Designing a minibinder against a Bradyrhizobium DUF6894 family protein

How can a small helical protein cover a surface where oily side chains lie among prolines, backbone polar groups and charges of both signs? Burying nonpolar atoms is favorable, but polar groups stripped of water need new partners. This site on a DUF6894 family protein from an unclassified Bradyrhizobium poses that problem.

Target sequence, possibly a single domain: MILGHSFSMPHYHFELANGHRIPDPRGLHCKDNDDAIAKAHQIAHAMAFEVGETPRCLVVVDDEGNDLCKVPIAPAP

Starting binder, 70 residues with three helices: MSAIEKMYEEFEKELDKVAKETGKPPSEKDIDNIFKKLKNEYVKKTGLSADEVKAAFFAYYYLYRLAKAQ

Computed backbone of the complex, before any changes:
Amino acid sequence: MILGHSFSMPHYHFELANGHRIPDPRGLHCKDNDDAIAKAHQIAHAMAFEVGETPRCLVVVDDEGNDLCKVPIAPAP
Amino acid sequence: MSAIEKMYEEFEKELDKVAKETGKPPSEKDIDNIFKKLKNEYVKKTGLSADEVKAAFFAYYYLYRLAKAQ
């Protein structure tokens, strides 16, 4: 019986960067590195329409603290 | 708990409250309203600009939505 079988999906953090880093204490469980990077692109794309003038990136960080990817957040058109 | 962690904790409480009251995920309009409610306090406490607090809220909001969809 598999009572309480935990998801073993890796945990990733998504930090805003614009000269300094804003921590992401929540993070997100993703299937793998590629899934985390895809989700970062989704977040960056969606928030680009809502946020202002300062250039920013969303940085994907694995649970060992490695920066996997920096995804630019474009200024709103 | 850091000021940034406290900010996110309070923001998530507001997101959960909206979701409970409406039965639907919070909208971007709801994020704007929560931001206006919390910005003066957390600009002071975190040292972030208002623009940075707003960006942090929208990034966290999309994380929140993805987490709820799992």
């Amino acid at each position: 019986m598999i009572l309480g079988h935990s998801f073993s999906m890796p945990h990733y953090h998504f930090e805003l960067a614009n000269g300094h880093r804003i921590p992401d204490p929540r993070g997100l469980h993703c299937k793998d590195n590629d899934d985390a990077i895809a989700k970062a692109h989704q977040i960056a794309h969606a928030m680009a329409f809502e946020v202002g003038e300062t250039p920013r990136c969303l940085v994907v960080v694995d649970d060992e603290g490695n920066d996997l990817c920096k995804v630019p957040i474009a200024p709103a058109p | 708990m850091s000021a940034i962690e406290k900010m996110y904790e309070e923001f998530e409480k507001e997101l959960d409250k909206v979701a409970k009251e409406t039965g639907k995920p919070p909208s971007e309009k709801d994020i704007d309203n929560i931001f206006k409610k919390l910005k003066n306090e957390y600009v002071k406490k975190t040292g972030l600009s208002a623009d940075e607090v707003k960006a942090a809220f929208f990034a966290y909001y999309y994380l929140y939505r993805l987490a709820k969809a799992q």

All structures and outcomes here are computed predictions, and none comes from an experiment. Each round mutates the baseline, meaning the best binder so far, and is judged against it.

Round 1. What follows from p.Glu12Trp in helix 1 and p.Ala55Ile in helix 3? Prediction: The pair is predicted to be harmless, and the baseline stays. Tryptophan rests against target Arg26, whose salt bridge passes from binder Glu12 to Glu9. Isoleucine reaches beyond target Arg56 to Leu16 and Val51, but contacts lost elsewhere may offset that gain.

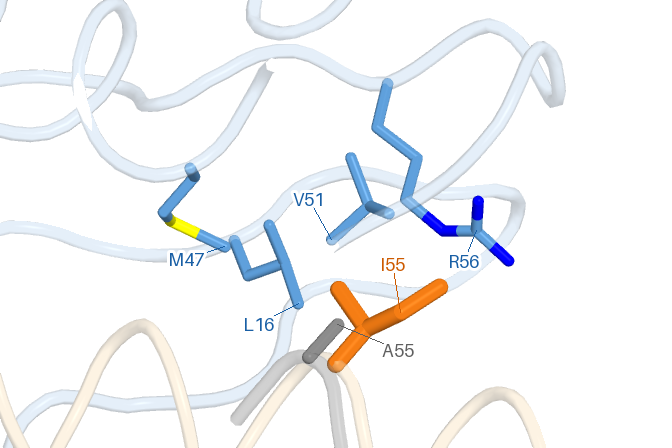
The p.Ala55Ile site, with the old side chain gray, the new one orange, and target Leu16, Met47, Val51 and Arg56 blue. The close-ups each come from a single predicted structure, whose polar contacts are dashed; the text counts only contacts that most of the models share.

Round 2. How does helix 3 fare with p.Ala55Ser, p.Ala59Tyr and p.Tyr62Thr? Prediction: This is a far poorer predicted binder. Serine hydrogen-bonds to target Arg56, and the new tyrosine to target Asp24 and the Phe14 backbone. However, binder Tyr62 covers Ile43, Ala46 and Met47 on the target helix, whereas threonine reaches only Ile43. Uncovering that nonpolar patch may outweigh the new bonds.

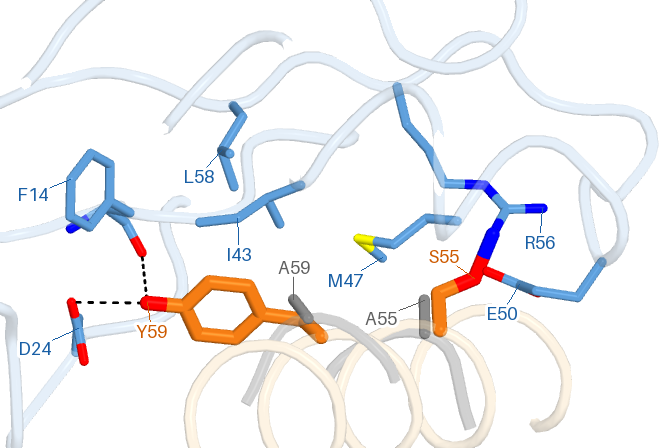
Mutations p.Ala59Tyr and p.Ala55Ser with target Phe14, Asp24, Met47 and Arg56.

Round 3. What about p.Glu28Arg in helix 2 with p.Ala59Leu? Prediction: Together they are predicted to impair binding. Arginine turns a like-charge pairing with target Glu50 into a salt bridge, and leucine adds target Phe14 and Leu58 to alanine's Leu16 and Met47. Binder Leu63 loses target Ile43, possibly through crowding, but the contacts do not clearly explain the decline.

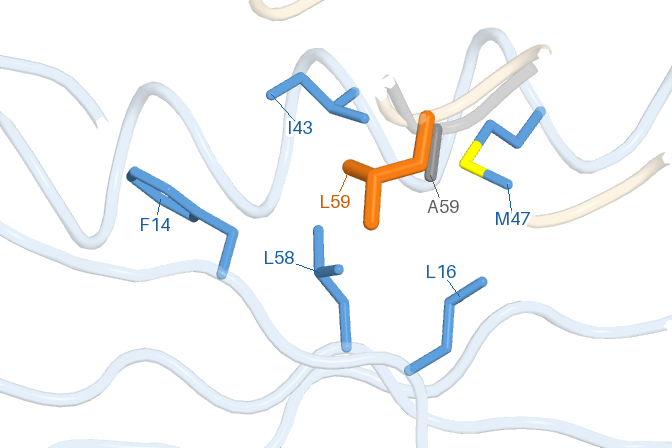
Mutation p.Ala59Leu among target Phe14, Leu16, Ile43, Met47 and Leu58.

Round 4. What do p.Phe58Asn, p.Ala59Tyr and p.Leu63Tyr do? Prediction: The variant is predicted to bind far more weakly. It cannot be placed reliably on the target, so its contacts are unknown. The original residues meet largely nonpolar surface, including target Phe14, Leu16, Ile43 and Val51. Removing one ring while inserting two nearby may spoil the fit.

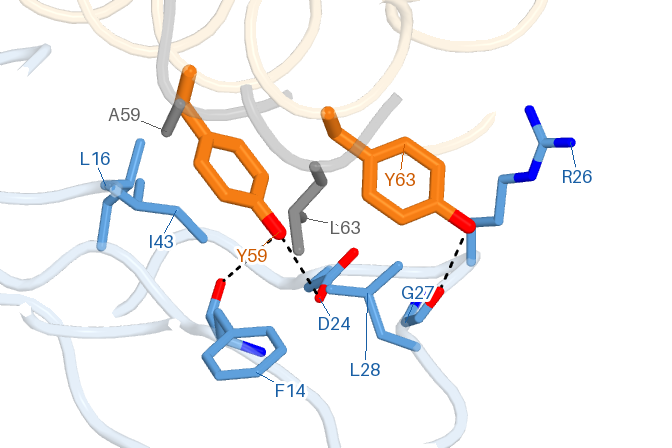
Mutations p.Ala59Tyr and p.Leu63Tyr with target Phe14, Leu16, Leu28 and Ile43.

Round 5. How do p.Phe58Tyr and p.Tyr62Ser compare with the baseline? Prediction: They are predicted to be very harmful. Binder Tyr58 keeps target Glu50 but loses Val51, while serine holds target Ile43 and gives up Ala46 and Met47. As in round 2, the missing ring at binder position 62 is a plausible cause.

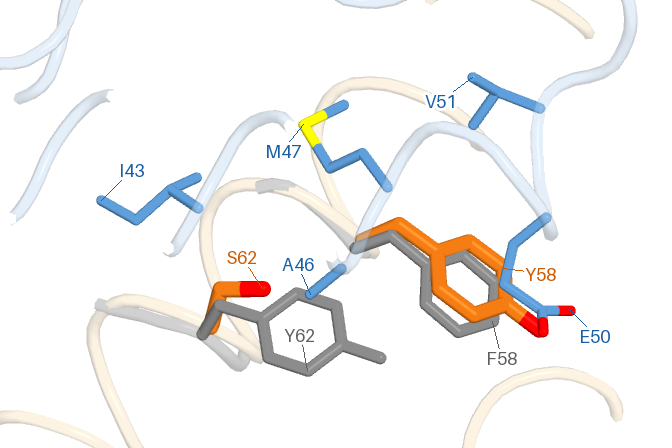
Mutations p.Tyr62Ser and p.Phe58Tyr beside target Ile43, Ala46, Met47, Glu50 and Val51.

Round 6. What is the effect of p.Tyr8Leu, p.Glu28Arg and p.Leu66Glu, one in each helix? Prediction: The result is a poorer predicted binder. Leucine keeps tyrosine's contact with target Pro25, and salt bridges form to target Glu50 and Lys39. Yet binder position 66 loses target Ile43, and binder Glu52 loses its hydrogen bond to target His20. Ion pairs, which compete with water, may not repay those losses.

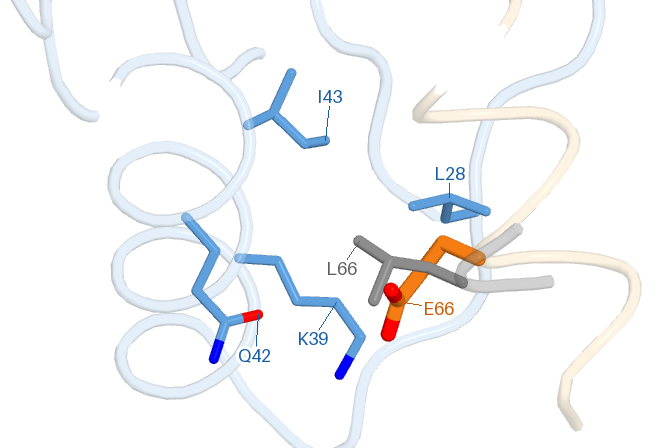
Mutation p.Leu66Glu near target Leu28, Lys39, Gln42 and Ile43.

Round 7. What happens with p.Asp51His in helix 3 and p.Gln70Leu at the chain's end? Prediction: Binding is predicted to weaken. Aspartate only grazes target Thr54 and Arg56, while glutamine hydrogen-bonds to the target His29 backbone. Neither replacement keeps a lasting contact, so the lost hydrogen bond may matter.

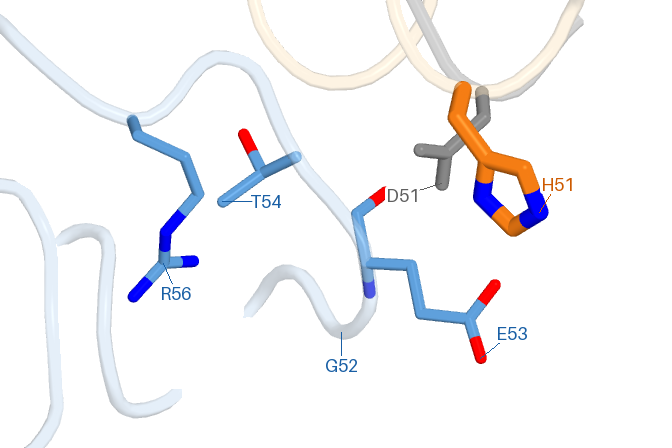
Mutation p.Asp51His with target Gly52, Glu53, Thr54 and Arg56.

Round 8. How does the design respond to p.Ala59Asn and p.Leu63Ile? Prediction: The pair is predicted to improve binding, and both enter the baseline. Asparagine retains target Leu16 and Met47 and adds a hydrogen bond to the Phe14 backbone. Isoleucine keeps target Phe14 but trades Leu28 and Ile43 for the loop residues Asp24, Arg26 and Gly27. Binder Tyr8 also gains a bond to the target Pro23 backbone. A compact amide may satisfy the backbone without crowding, though neither mutation is tested alone.

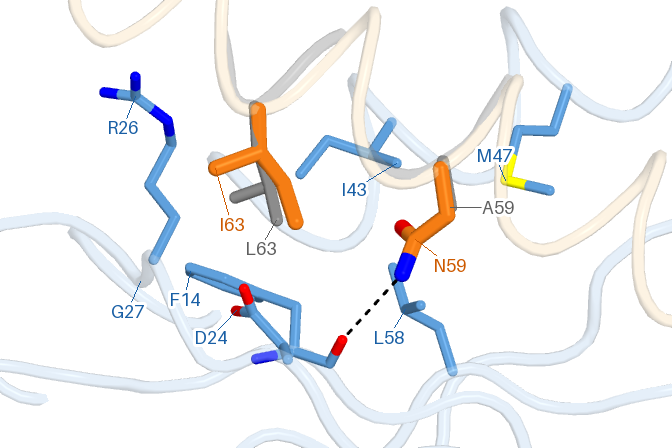
Mutations p.Leu63Ile and p.Ala59Asn among target Phe14, Asp24, Arg26, Gly27 and Met47.

Round 9. What follows from p.Asn59Leu and p.Tyr62Val? Prediction: They are predicted to impair binding severely. Leucine's side chain cannot hydrogen-bond to the target Phe14 backbone, and valine touches target Ile43 without reaching Ala46 or Met47. Being hydrophobic is apparently not enough.

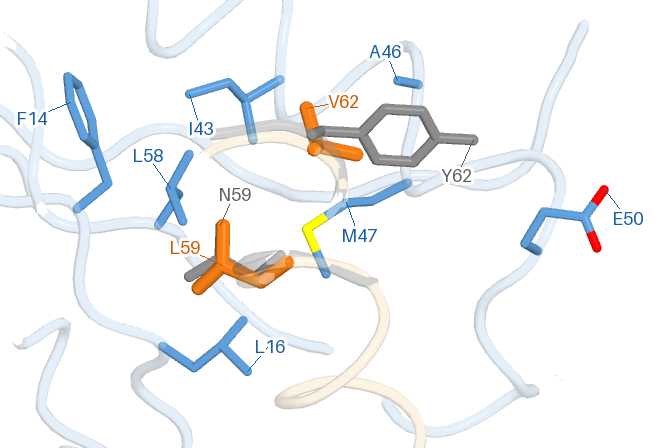
Mutations p.Asn59Leu and p.Tyr62Val with target Phe14, Ile43, Ala46 and Met47.

Round 10. What do p.Glu28Asp and p.Tyr62Asp do? Prediction: They give a much poorer predicted binder. Binder Asp28 remains near the negative target Glu50, and binder Asp62 brings another acid close while abandoning target Ala46 and Met47. Repulsion probably compounds the lost packing.

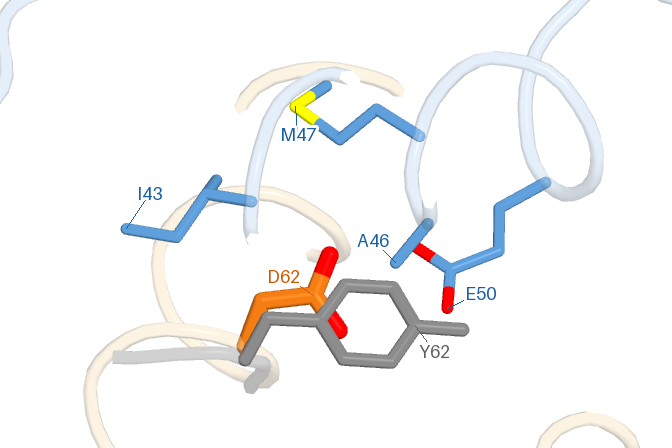
Mutation p.Tyr62Asp beside target Ile43, Ala46, Met47 and Glu50.

Round 11. How do p.Glu28Tyr, p.Leu48Lys in a loop and p.Tyr60Val in helix 3 fare? Prediction: The set is predicted to be very harmful. The new tyrosine hydrogen-bonds to target Glu50, and lysine keeps target Ile22 while adding His20. Valine loses target Arg26 and finds no stable partner. That gap, or a charge beside nonpolar Ile22, could be responsible.

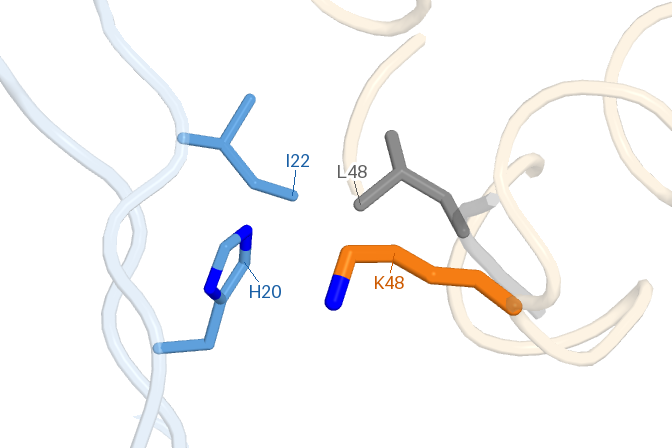
Mutation p.Leu48Lys next to target His20 and Ile22.

Round 12. What about p.Glu52Asp and p.Tyr62Phe, both in helix 3? Prediction: This variant is predicted to bind more tightly and becomes the baseline. Aspartate keeps target His20 and Ile22, adding a hydrogen bond to Asn18 and a salt bridge to Arg56. Phenylalanine preserves the ring's contacts and also touches target Glu50. The shorter acid may suit its polar neighbors, and the tyrosine hydroxyl appears dispensable, but the credit cannot be divided.

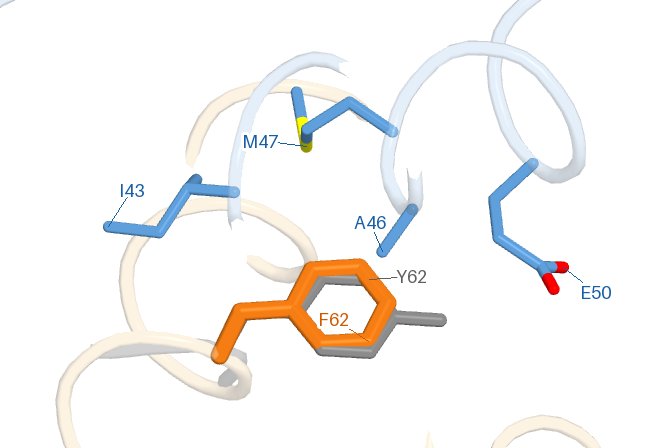
Mutation p.Tyr62Phe beside target Ile43, Ala46, Met47 and Glu50.

Round 13. What is the effect of p.Asn59Arg and p.Phe62Ala? Prediction: Far weaker binding is predicted. Arginine hydrogen-bonds to the target backbone at Ile22 and Pro23 as well as Phe14, but alanine retains only target Ile43. The extra bonds seem unable to make up for the ring, and burying arginine may carry its own cost.

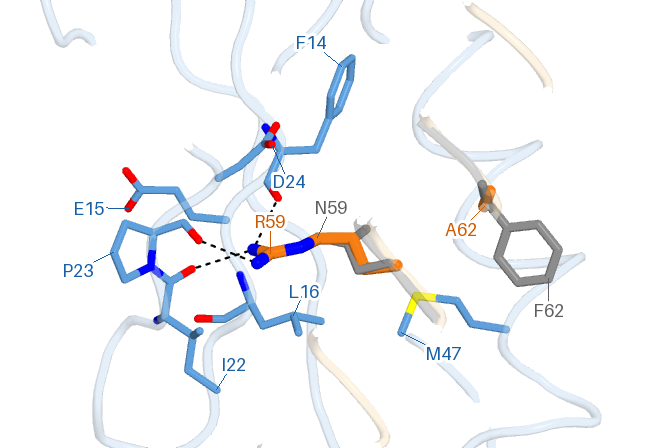
Mutations p.Asn59Arg and p.Phe62Ala with target Phe14, Ile22, Pro23 and Met47.

Round 14. What happens with p.Ala55Leu and p.Ala67Asp, toward opposite ends of helix 3? Prediction: The pair is predicted to be harmful. Leucine adds target Met47, Glu50 and Val51, and aspartate forms a salt bridge with target Arg26. However, binder Asp51 loses hydrogen bonds to target Thr54 and Arg56, and binder Asp32 nears target Glu50. The larger residues may shift the binder unfavorably.

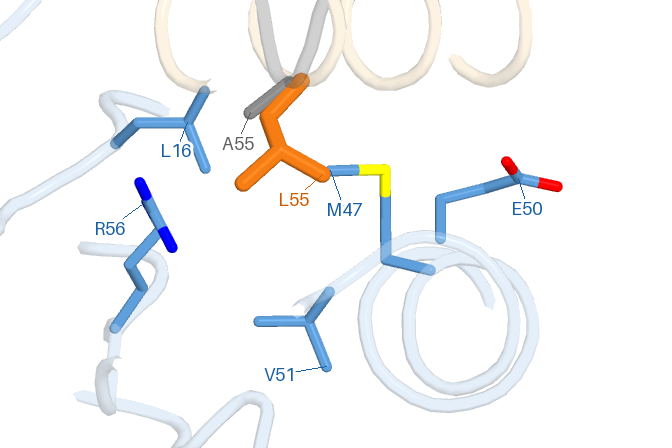
Mutation p.Ala55Leu among target Leu16, Met47, Glu50, Val51 and Arg56.

Round 15. How do p.Phe58Lys and p.Tyr60Glu compare with the baseline? Prediction: They are predicted to impair binding. Lysine keeps target Met47 but loses Glu50 despite their opposite charges. Glutamate pairs with target Arg26 yet also approaches the acidic Asp24. Rings may suit these mixed surfaces better than charges do.

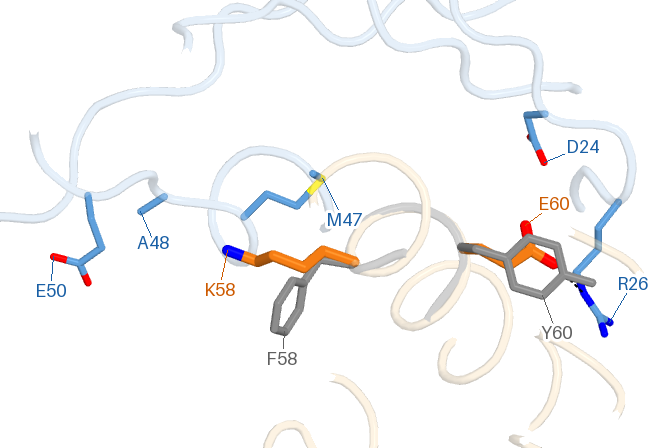
Mutations p.Tyr60Glu and p.Phe58Lys with target Asp24, Arg26, Met47 and Glu50.

Round 16. What do p.Leu48Lys and p.Asp52Leu do? Prediction: They make a poorer predicted binder. Both positions still touch target Ile22, but leucine forfeits aspartate's polar links to target Asn18, His20 and Arg56. That loss is a likely cause, although the lysine, shared with round 11, may contribute.

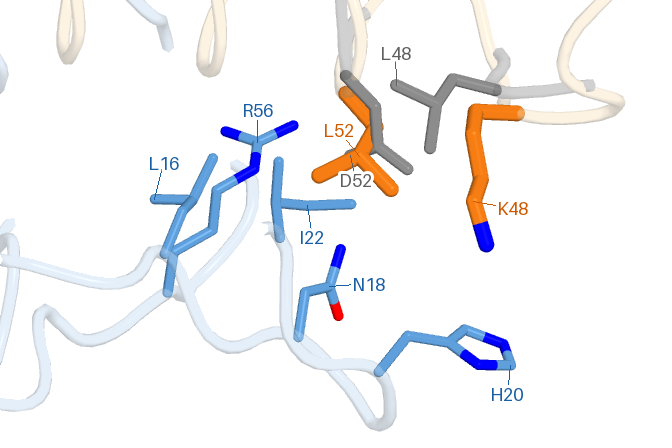
Mutations p.Asp52Leu and p.Leu48Lys near target Asn18, His20, Ile22 and Arg56.

Round 17. What follows from p.Tyr8Ser, p.Glu28Thr and p.Tyr60Phe? Prediction: The trio is predicted to be helpful and joins the baseline. Serine stays against target Pro25 but loses the bond to the Pro23 backbone. Threonine touches target Glu50 without a like charge, and the ring at binder position 60 moves from target Arg26 to Pro25. Less repulsion and better packing around the proline may both contribute.

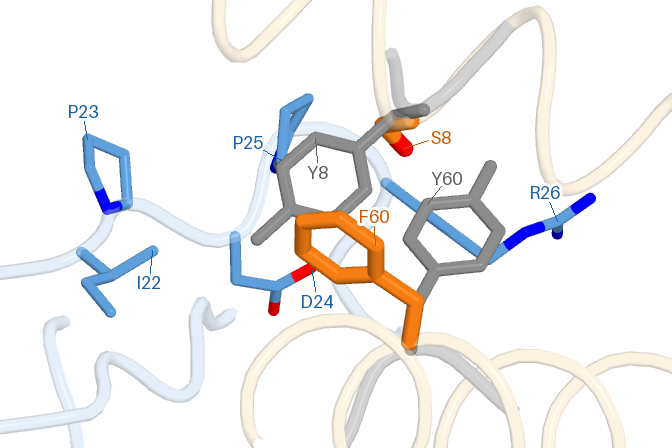
Mutations p.Tyr8Ser and p.Tyr60Phe along target Ile22, Pro23, Asp24, Pro25 and Arg26.

Round 18. How does helix 3 fare with p.Ile63Trp and p.Tyr64Gln? Prediction: The variant is predicted to bind far more weakly, and no dependable arrangement of the complex emerges. Binder Ile63 nestles against target Phe14 and the loop around Gly27, whereas binder Tyr64 only brushes target Arg26. Tryptophan's bulk is therefore the likelier cause, though unproven.

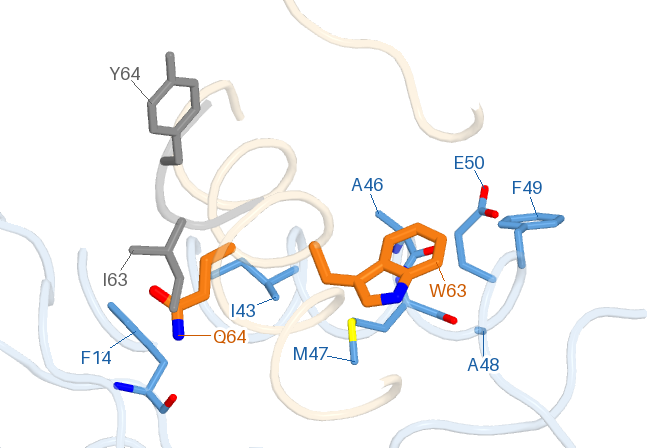
Mutations p.Ile63Trp and p.Tyr64Gln, overlaid on the earlier design's pose, with target Phe14, Ile43, Ala46 and Met47.

Round 19. What about p.Glu5Lys and p.Glu12Asn in helix 1? Prediction: They are predicted to be harmless, with no clear gain, and are not kept. Lysine still touches target Pro25, and asparagine replaces the salt bridge to target Arg26 with a hydrogen bond. As in round 1, binder Glu12 seems replaceable.

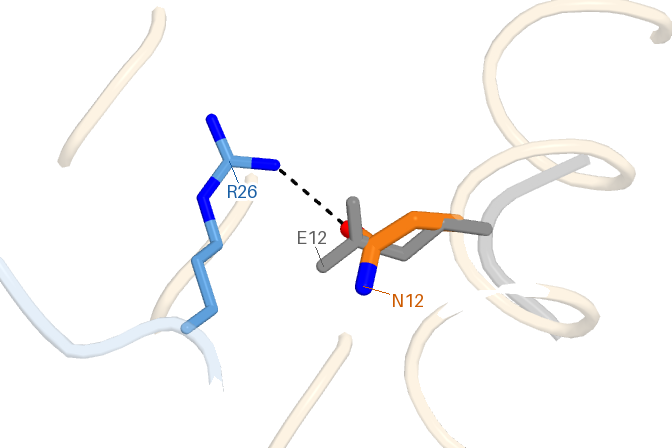
Mutation p.Glu12Asn beside target Arg26.

The best design comes from round 17 and is a far better predicted binder than the start. It carries p.Tyr8Ser, p.Glu28Thr, p.Glu52Asp, p.Ala59Asn, p.Tyr60Phe, p.Tyr62Phe and p.Leu63Ile.

Final sequence: MSAIEKMSEEFEKELDKVAKETGKPPSTKDIDNIFKKLKNEYVKKTGLSADDVKAAFFNFYFIYRLAKAQ

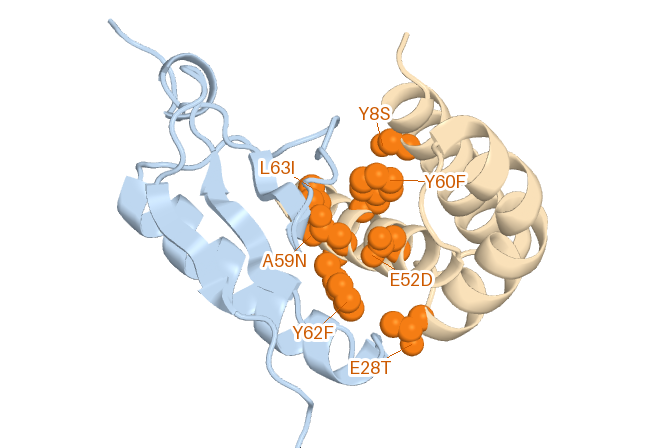
The final complex, with the target pale blue, the binder pale orange and side chains that differ from the start as orange spheres.

What does this target want from a binder? Because the mutations come in groups, individual preferences are inferences, but the predictions favor an interface carried by helix 3. The clearest preference is an aromatic ring at binder position 62, covering target Ile43, Ala46 and Met47. Nearby, they favor binder Asn59 for the target Phe14 backbone, a moderately sized aliphatic residue such as binder Ile63 against the target loop, and nonpolar packing from binder Phe58, Phe60 and Leu66. At the polar edge, they favor a short acid at binder position 52, facing target Asn18, His20 and Arg56, and a small neutral residue at binder position 28, beside target Glu50. Binder positions 5 and 12 appear tolerant.

The predictions disfavor small side chains at binder position 62, bulky ones at 59 or 63, and charges in place of the nonpolar or aromatic residues at 48, 58, 60 and 66. Added salt bridges appear to be a poor trade here when they cost existing packing or hydrogen bonds.